# Mutating a minibinder against L-threonylcarbamoyladenylate synthase

The target was L-threonylcarbamoyladenylate synthase from Francisellaceae.

Target sequence: MLTKDLNKIIGEITEDNVVSIPTDTVYGLSCNISKAAVAKVINLKKRDSSKGFIIISHDHKHLLKYADTTKLSNEQINKISSKQAQPTTWIVPGKKDIQWLTGDKTTIAIRLVTTEIVTYICENINDAIISTSANISGKDFINNAKSISKTFDNIYVLETEVRSSQPSRIIDIISGQQYR

Starting binder: RRRRRRNYRDKMLYFYYRQFRENLRDFLDALRRFLRRFRRFRRSGRGGGSDGERAALYETFVNLLFYFKRFIQYLLEFLRALRRFLRERRRRQ

Here is the predicted structure of the unmutated complex.
Amino acid sequence: MLTKDLNKIIGEITEDNVVSIPTDTVYGLSCNISKAAVAKVINLKKRDSSKGFIIISHDHKHLLKYADTTKLSNEQINKISSKQAQPTTWIVPGKKDIQWLTGDKTTIAIRLVTTEIVTYICENINDAIISTSANISGKDFINNAKSISKTFDNIYVLETEVRSSQPSRIIDIISGQQYR
Amino acid sequence: RRRRRRNYRDKMLYFYYRQFRENLRDFLDALRRFLRRFRRFRRSGRGGGSDGERAALYETFVNLLFYFKRFIQYLLEFLRALRRFLRERRRRQ
Repeated sequence: MLTKDLNKIIGEITEDNVVSIPTDTVYGLSCNISKAAVAKVINLKKRDSSKGFIIISHDHKHLLKYADTTKLSNEQINKISSKQAQPTTWIVPGKKDIQWLTGDKTTIAIRLVTTEIVTYICENINDAIISTSANISGKDFINNAKSISKTFDNIYVLETEVRSSQPSRIIDIISGQQYR
Repeated sequence: RRRRRRNYRDKMLYFYYRQFRENLRDFLDALRRFLRRFRRFRRSGRGGGSDGERAALYETFVNLLFYFKRFIQYLLEFLRALRRFLRERRRRQ
């Protein structure tokens, strides 16, 4: 279902429903950081887990509340709290109460996303959201609102101009290893 | 109707203004902590244990630089949002 109304998108998120929005990279699937909402994303993608799902917000405080900062230096906290020259996803230690999202892993993926759409959403809900690629498991991602709406039934897709975007870097904050 | 788009820009300007204000406050708090530590360090310059005090002062300085950098980033985002708001306000006139 296509919409241009961001307040409809916010309403769906607060009801633990799945939406599709553009970010600082490509269109993705997004929801609340809740077991109920994440389960819906897993089902829509035909996956068996939430492995690799990313937590995004414009506000570093929304991101840091899920990170175990006791395992990070001030320099590392500053990096994950700051805008990067290009979209960057940090793999960081996660707090115990978010481990249901990561399965057997003790790390989470976070990205500071300061686009107007993400800013508006996360300001209104006063929290971060989940982001993952808009694809059925094993298939290429879709970066077009109409095609996403046809592929994923019963979700609202924000209809907006598609901007050129590149995938994010993925970097482990402790080791400095770049995975992508 | 244009009322929905005007409300969006008003809200975005407010969100960026609030972010700027919060980061300005955080920077000023970091500045106060650095100045207190710096004054303490200068007063204790005659005594021993200056390595521990120097390390503590260095840490508050590093934090100050971080909060300054972040404050500048949010200031620039607010100014961009303000420019966008004023441009759209002129088009509606």

All structures and effects on binding described here were computational predictions, not measurements.

## Y8F/R9W/F66N/R70T

In this mutant, interaction with the target was predicted to be strongly disfavoured. In the starting binder's first helix, Y8 lay against target L6 and Y120 and hydrogen-bonded to target E116, with which R9 formed a salt bridge. In the second helix, F66 met target N78 and R70 hydrogen-bonded to target H60. The mutant could not be placed reliably. Removing the polar groups facing E116 may have contributed, but the starting design was kept without any one mutation being singled out.

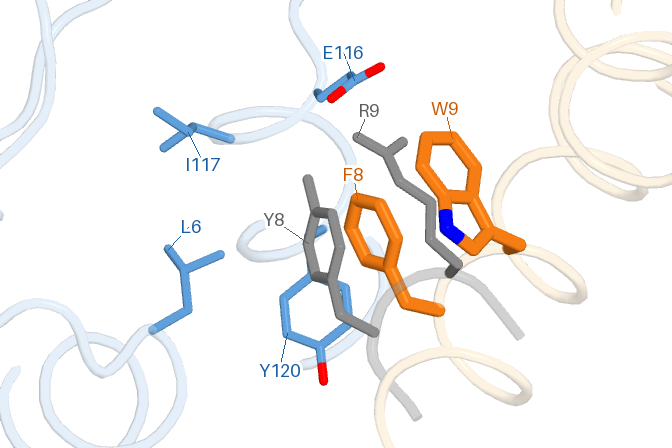
Y8F and R9W near target L6, E116 and Y120, with old side chains in gray, new ones in orange and target residues in blue. Throughout, dashed lines are the polar contacts of just the one model drawn; a bond that most other predictions lack is treated as absent in the text.

## Y8D/R9L/F15Y/R84K

With Y8D/R9L/F15Y/R84K introduced, the computed verdict was severe impairment, again without a trustworthy pose. Binder Y8, R9 and R84 had all engaged target E116. Aspartate at position 8 would bring a like charge toward that glutamate, and leucine could not replace the salt bridge of R9. These plausible costs could not be separated from those of F15Y and R84K.

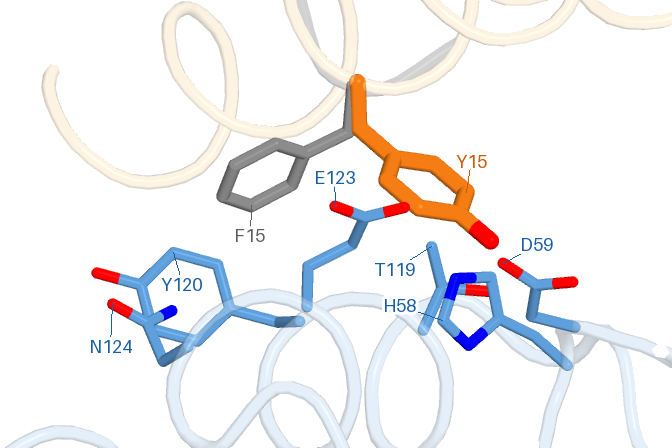
F15Y near target Y120 and E123, with the mutant laid onto the earlier design's pose.

## F15I

Relative to the starting design, F15I raised predicted affinity. In the first helix, F15 had rested against target Y120 and E123, whereas isoleucine retained only the E123 contact in this model. The smaller side chain may have fitted the target helix more comfortably, although the contacts alone did not explain the gain. F15I was carried forward.

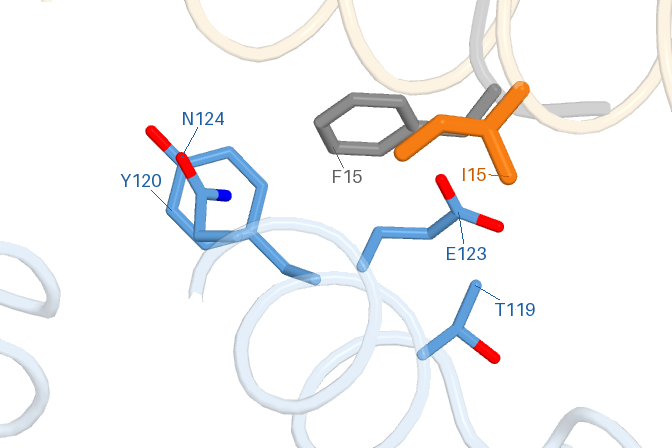
F15I beside target T119, Y120, E123 and N124.

## N63I

Under N63I, the modelled interaction was heavily disfavoured. Binder N63, in the second helix, had grazed target N78, while isoleucine grazed target N74 instead. New contacts appeared elsewhere, including a hydrogen bond from binder E59 to target N74, so the binder may have shifted. Those additions did not signal a better design, and N63 was retained.

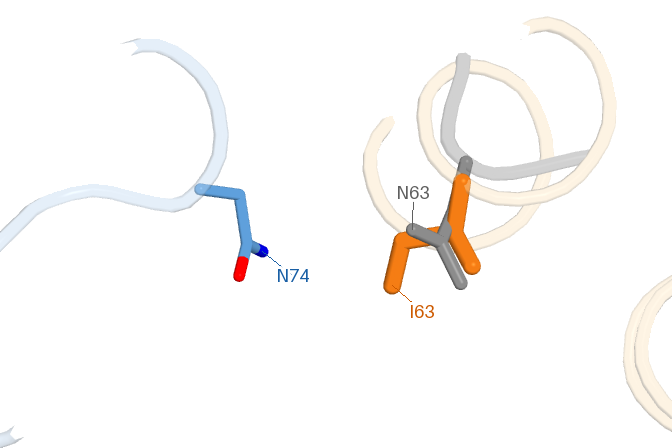
N63I near target N74, with the old binder laid onto the new pose.

## Y16F

The predicted verdict on Y16F was impairment. Binder Y16, in the first helix, had lightly touched target T114, E116 and T119, but phenylalanine reached only T114. Since only a hydroxyl was removed, a polar tip probably helped beside these polar residues. The mutation was dropped.

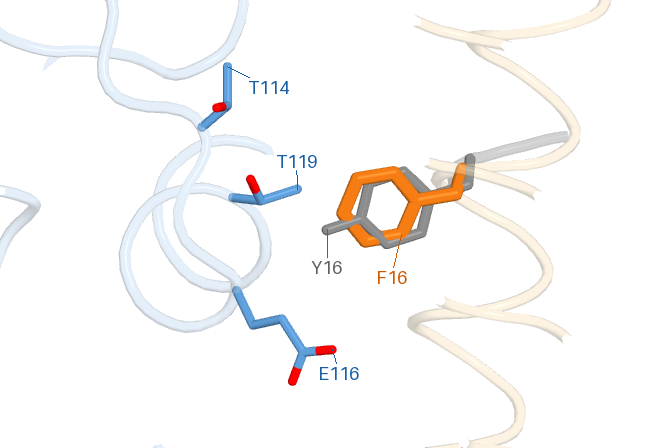
Y16F beside target T114, E116 and T119.

## Y16R/V62R/Q73F

Against the best design so far, Y16R/V62R/Q73F increased predicted affinity. Binder R16 went beyond the tyrosine's light contacts, hydrogen-bonding to the backbone of target T114 and lying against T119. In the second helix, V62 and Q73 had lacked steady partners. Now R62 formed a salt bridge with target E75, and F73 settled against target K83 and T114, whose carbon atoms offer a surface for a ring.

Salt bridges from binder E22 and E77 to target K61 and K83, respectively, were lost. All three mutations were carried forward, with their individual shares unknown.

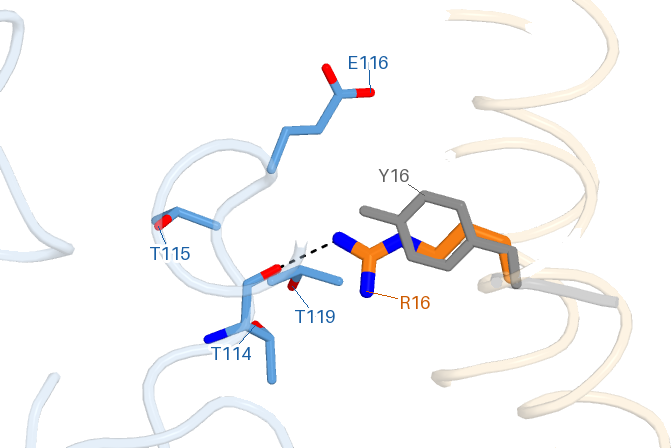
Y16R beside target T114, T115, E116 and T119.

## R4P/M12F/R84G

Interaction was predicted to be much less favourable in this mutant. Binder M12 had spanned target E116, T119 and Y120, but the more rigid phenylalanine missed Y120. Glycine at position 84 gave up the salt bridge to target E116, and position 4 had no steady partner before or after. Proline and glycine can also destabilize helices. Although binder E22 regained target K61, the set was discarded.

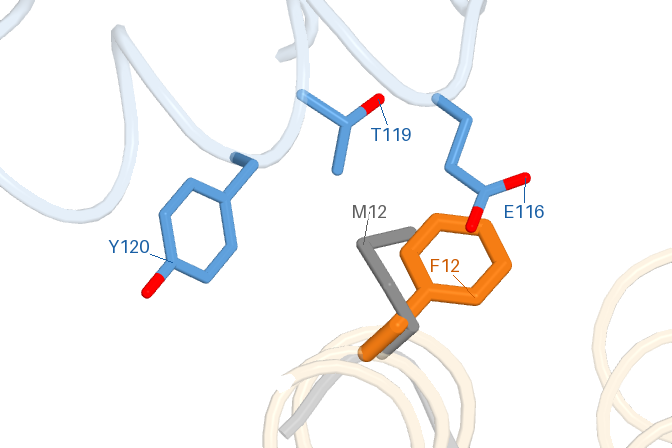
M12F beside target E116, T119 and Y120.

## R16D/R62Q/F73Y

Introducing R16D/R62Q/F73Y brought a large predicted impairment and left no dependable pose. Aspartate could not donate the hydrogen bond that binder R16 had made to the backbone of target T114. Glutamine lacked the charge that had paired R62 with target E75, and tyrosine added a hydroxyl to the ring beside target K83 and T114. Any of these might have mattered, and none was kept.

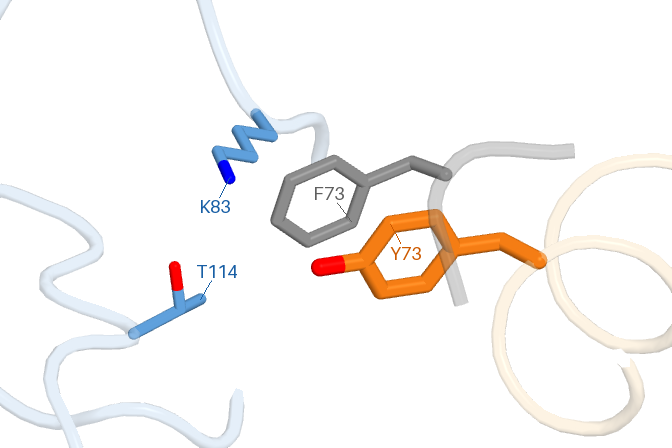
F73Y beside target K83 and T114.

## R4H/Q19M/N63V

Compared with the best design so far, R4H/Q19M/N63V left predicted affinity about level. In the first helix, M19 lay against target H58 and D59, where glutamine had only brushed H58, and H4 came just within reach of target D5. Binder V63 lost the faint contact with target N78. Binder E22 paired with target K61 but also approached the like-charged D59. Gains and losses may have cancelled, and the mutant was not adopted.

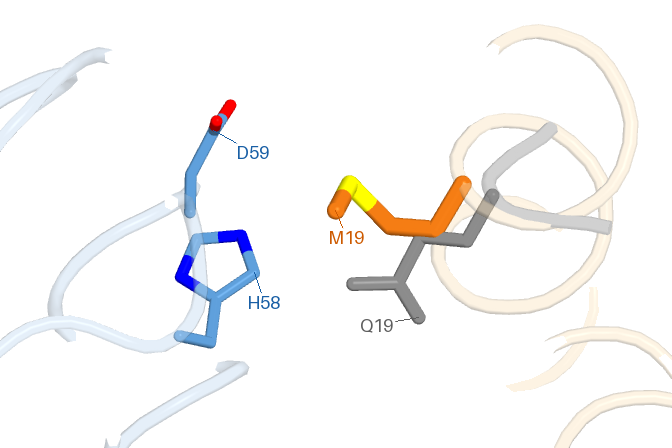
Q19M beside target H58 and D59.

## R4K/R70Y/F73N

Under these mutations, the computed interaction was sharply disfavoured. Binder Y70 leaned on target S82, replacing the arginine's glancing contacts with H60 and S81, and K4 brushed target D5. However, the small, polar N73 scarcely reached target K83 and lost T114. Losing the phenylalanine's broad surface was a plausible cause, though it was not tested alone.

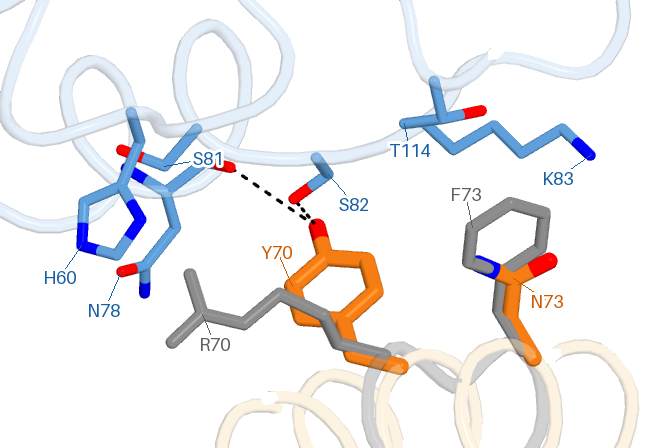
R70Y and F73N among target H60, N78, S81, S82, K83 and T114.

## Y8I/R70K/F73M

With Y8I/R70K/F73M, the predicted verdict was substantial impairment. Binder I8 still met target Y120 but lost both the L6 contact and the hydrogen bond to E116. Binder M73 held target K83 but not T114, while K70 remained as loosely engaged as the arginine. Aliphatic side chains seemed to cover less of the target than the rings they replaced.

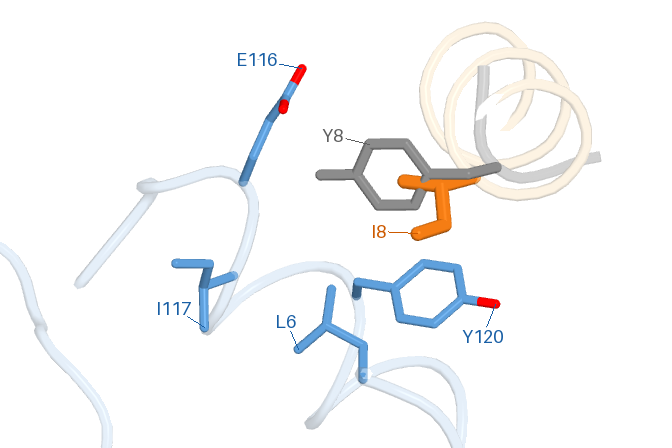
Y8I near target L6, E116, I117 and Y120.

## R4Q/E22S/F73L

This mutant lowered predicted affinity relative to the best design so far. Binder position 4 stayed unengaged, and S22 gave up a marginal contact with target K61. Like methionine, leucine at position 73 met target K83 without reaching T114. This recurring loss suggested that hydrophobicity alone was insufficient there, and F73 stayed.

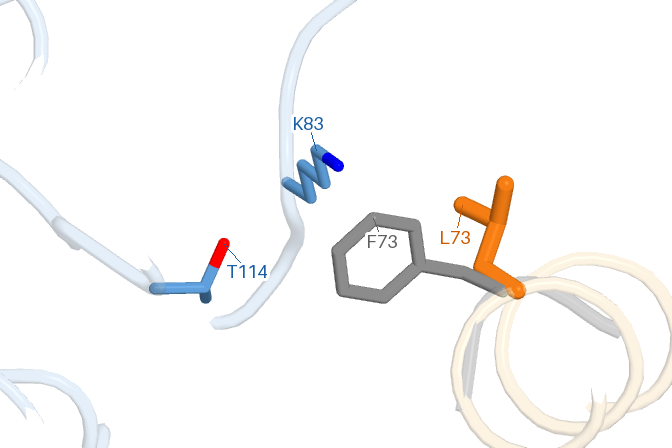
F73L beside target K83 and T114.

## R91E

Under R91E, the predicted interaction was essentially unaffected. Neither side chain at this position, near the end of the binder's second helix, had a steady target contact, which probably explained why reversing the charge mattered so little. R91 was kept.

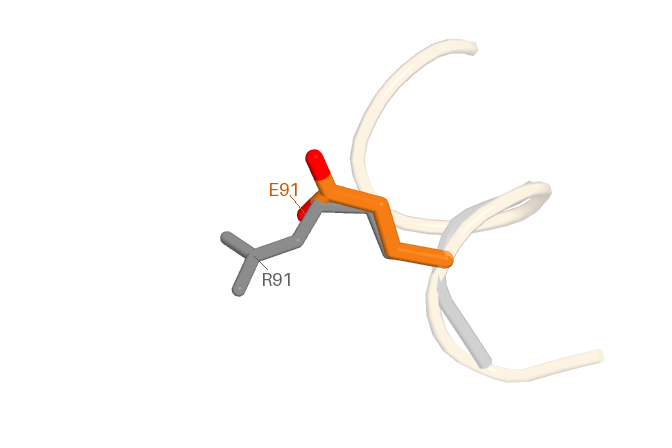
R91E, with no target residue close enough to be drawn.

## Q19L

When Q19L was introduced, the computed verdict was impairment. Leucine sat more firmly against target H58 than glutamine had, and binder R70 and Y74 gained contacts with target H60 and H58, respectively. However, hydrogen bonds from binder K11 to target N124 and from binder R16 to the T114 backbone disappeared. Closer local packing apparently came at the expense of polar contacts elsewhere, and Q19 remained.

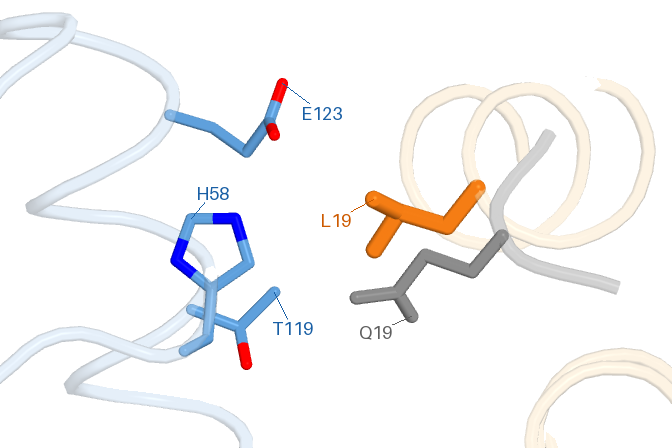
Q19L near target H58, T119 and E123.

## R18K/F66D/Y67K/R70D

With the best design so far as the baseline, this mutant raised predicted affinity. Binder K18 preserved the salt bridge to target E123. In the second helix, D66 traded the phenylalanine's contact with target N78 for a light one with S82, and K67 brushed N78, where tyrosine had lacked a steady partner. Binder D70 replaced the loosely engaged arginine, nestling against target S82 and hydrogen-bonding to it and to the K83 backbone.

A short carboxylate suits a loop offering hydroxyl and amide donors, but D70 was never tested alone. Although binder M12 lost target T119 and binder E59 approached the like-charged target E75, all four mutations were carried forward.

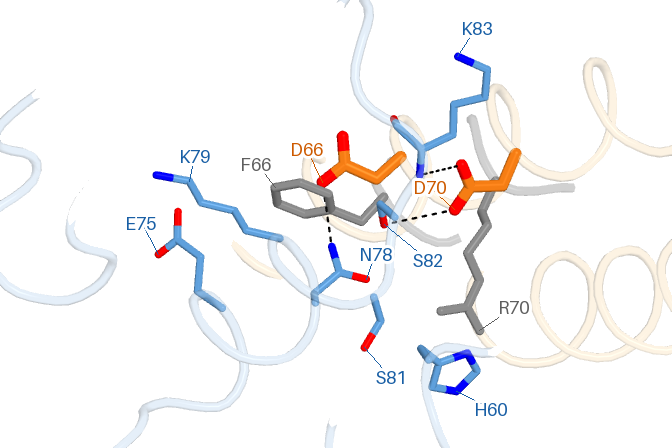
R70D and F66D near target H60, N78, S81, S82 and K83.

## K11I

Under K11I, interaction with the target was predicted to be disfavoured. In the first helix, K11 had lain along target Y120. Isoleucine kept that contact and added target L6, and binder E59 no longer crowded target E75. These apparently helpful changes did not explain the decline, and K11 was retained.

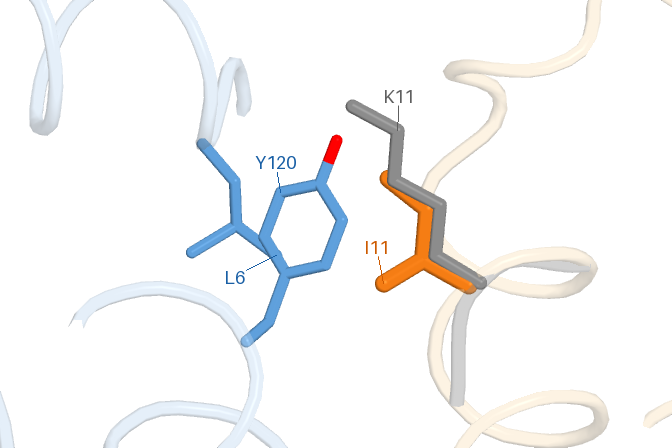
K11I near target L6 and Y120, with the old binder laid onto the new pose.

## The resulting design and the target's preferences

The best design overall combined F15I, Y16R, R18K, V62R, F66D, Y67K, R70D and Q73F. It had a confidently modelled interface and was predicted to bind far better than the start.

Final binder: RRRRRRNYRDKMLYIRYKQFRENLRDFLDALRRFLRRFRRFRRSGRGGGSDGERAALYETFRNLLDKFKDFIFYLLEFLRALRRFLRERRRRQ

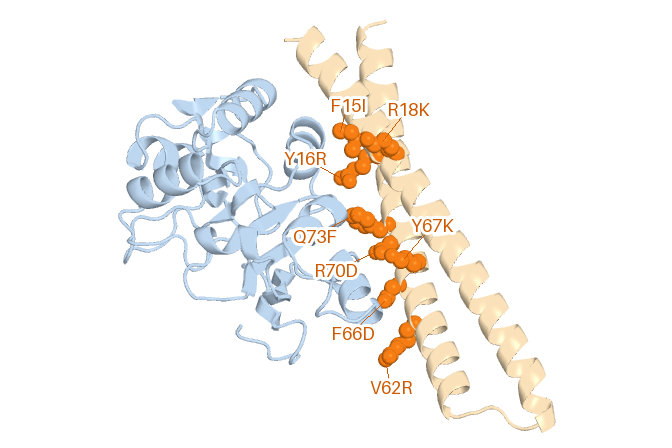
The final complex, with the target in pale blue, the binder in pale orange and side chains that differ from the start as orange spheres.

Along the target helix bearing E116, Y120 and E123, the predictions favoured hydrophobic packing bordered by complementary charges. Binder Y8, K11, M12 and I15 covered Y120 in the final model. The Y8 hydroxyl and the positive R9 and R84 engaged E116, while K18 paired with E123. Isoleucine outperformed phenylalanine at position 15, the only gain traced to a single mutation.

At the target's loops, the favoured design placed a long hydrogen-bond donor, R16, by the T114 backbone, a short acceptor, D70, by S82 and K83, and an aromatic ring, F73, across K83 and T114. Binder R62 paired with target E75, and the polar N63 hydrogen-bonded to target N78. Support for R16, R62, D70 and F73 came only from combined mutations.

The predictions argued against removing the partners of target E116 or replacing binder F73, although those changes always had companions. They argued directly against K11I, Y16F, Q19L and N63I, each of which made a polar position more hydrophobic and lowered predicted affinity, even where new contacts appeared.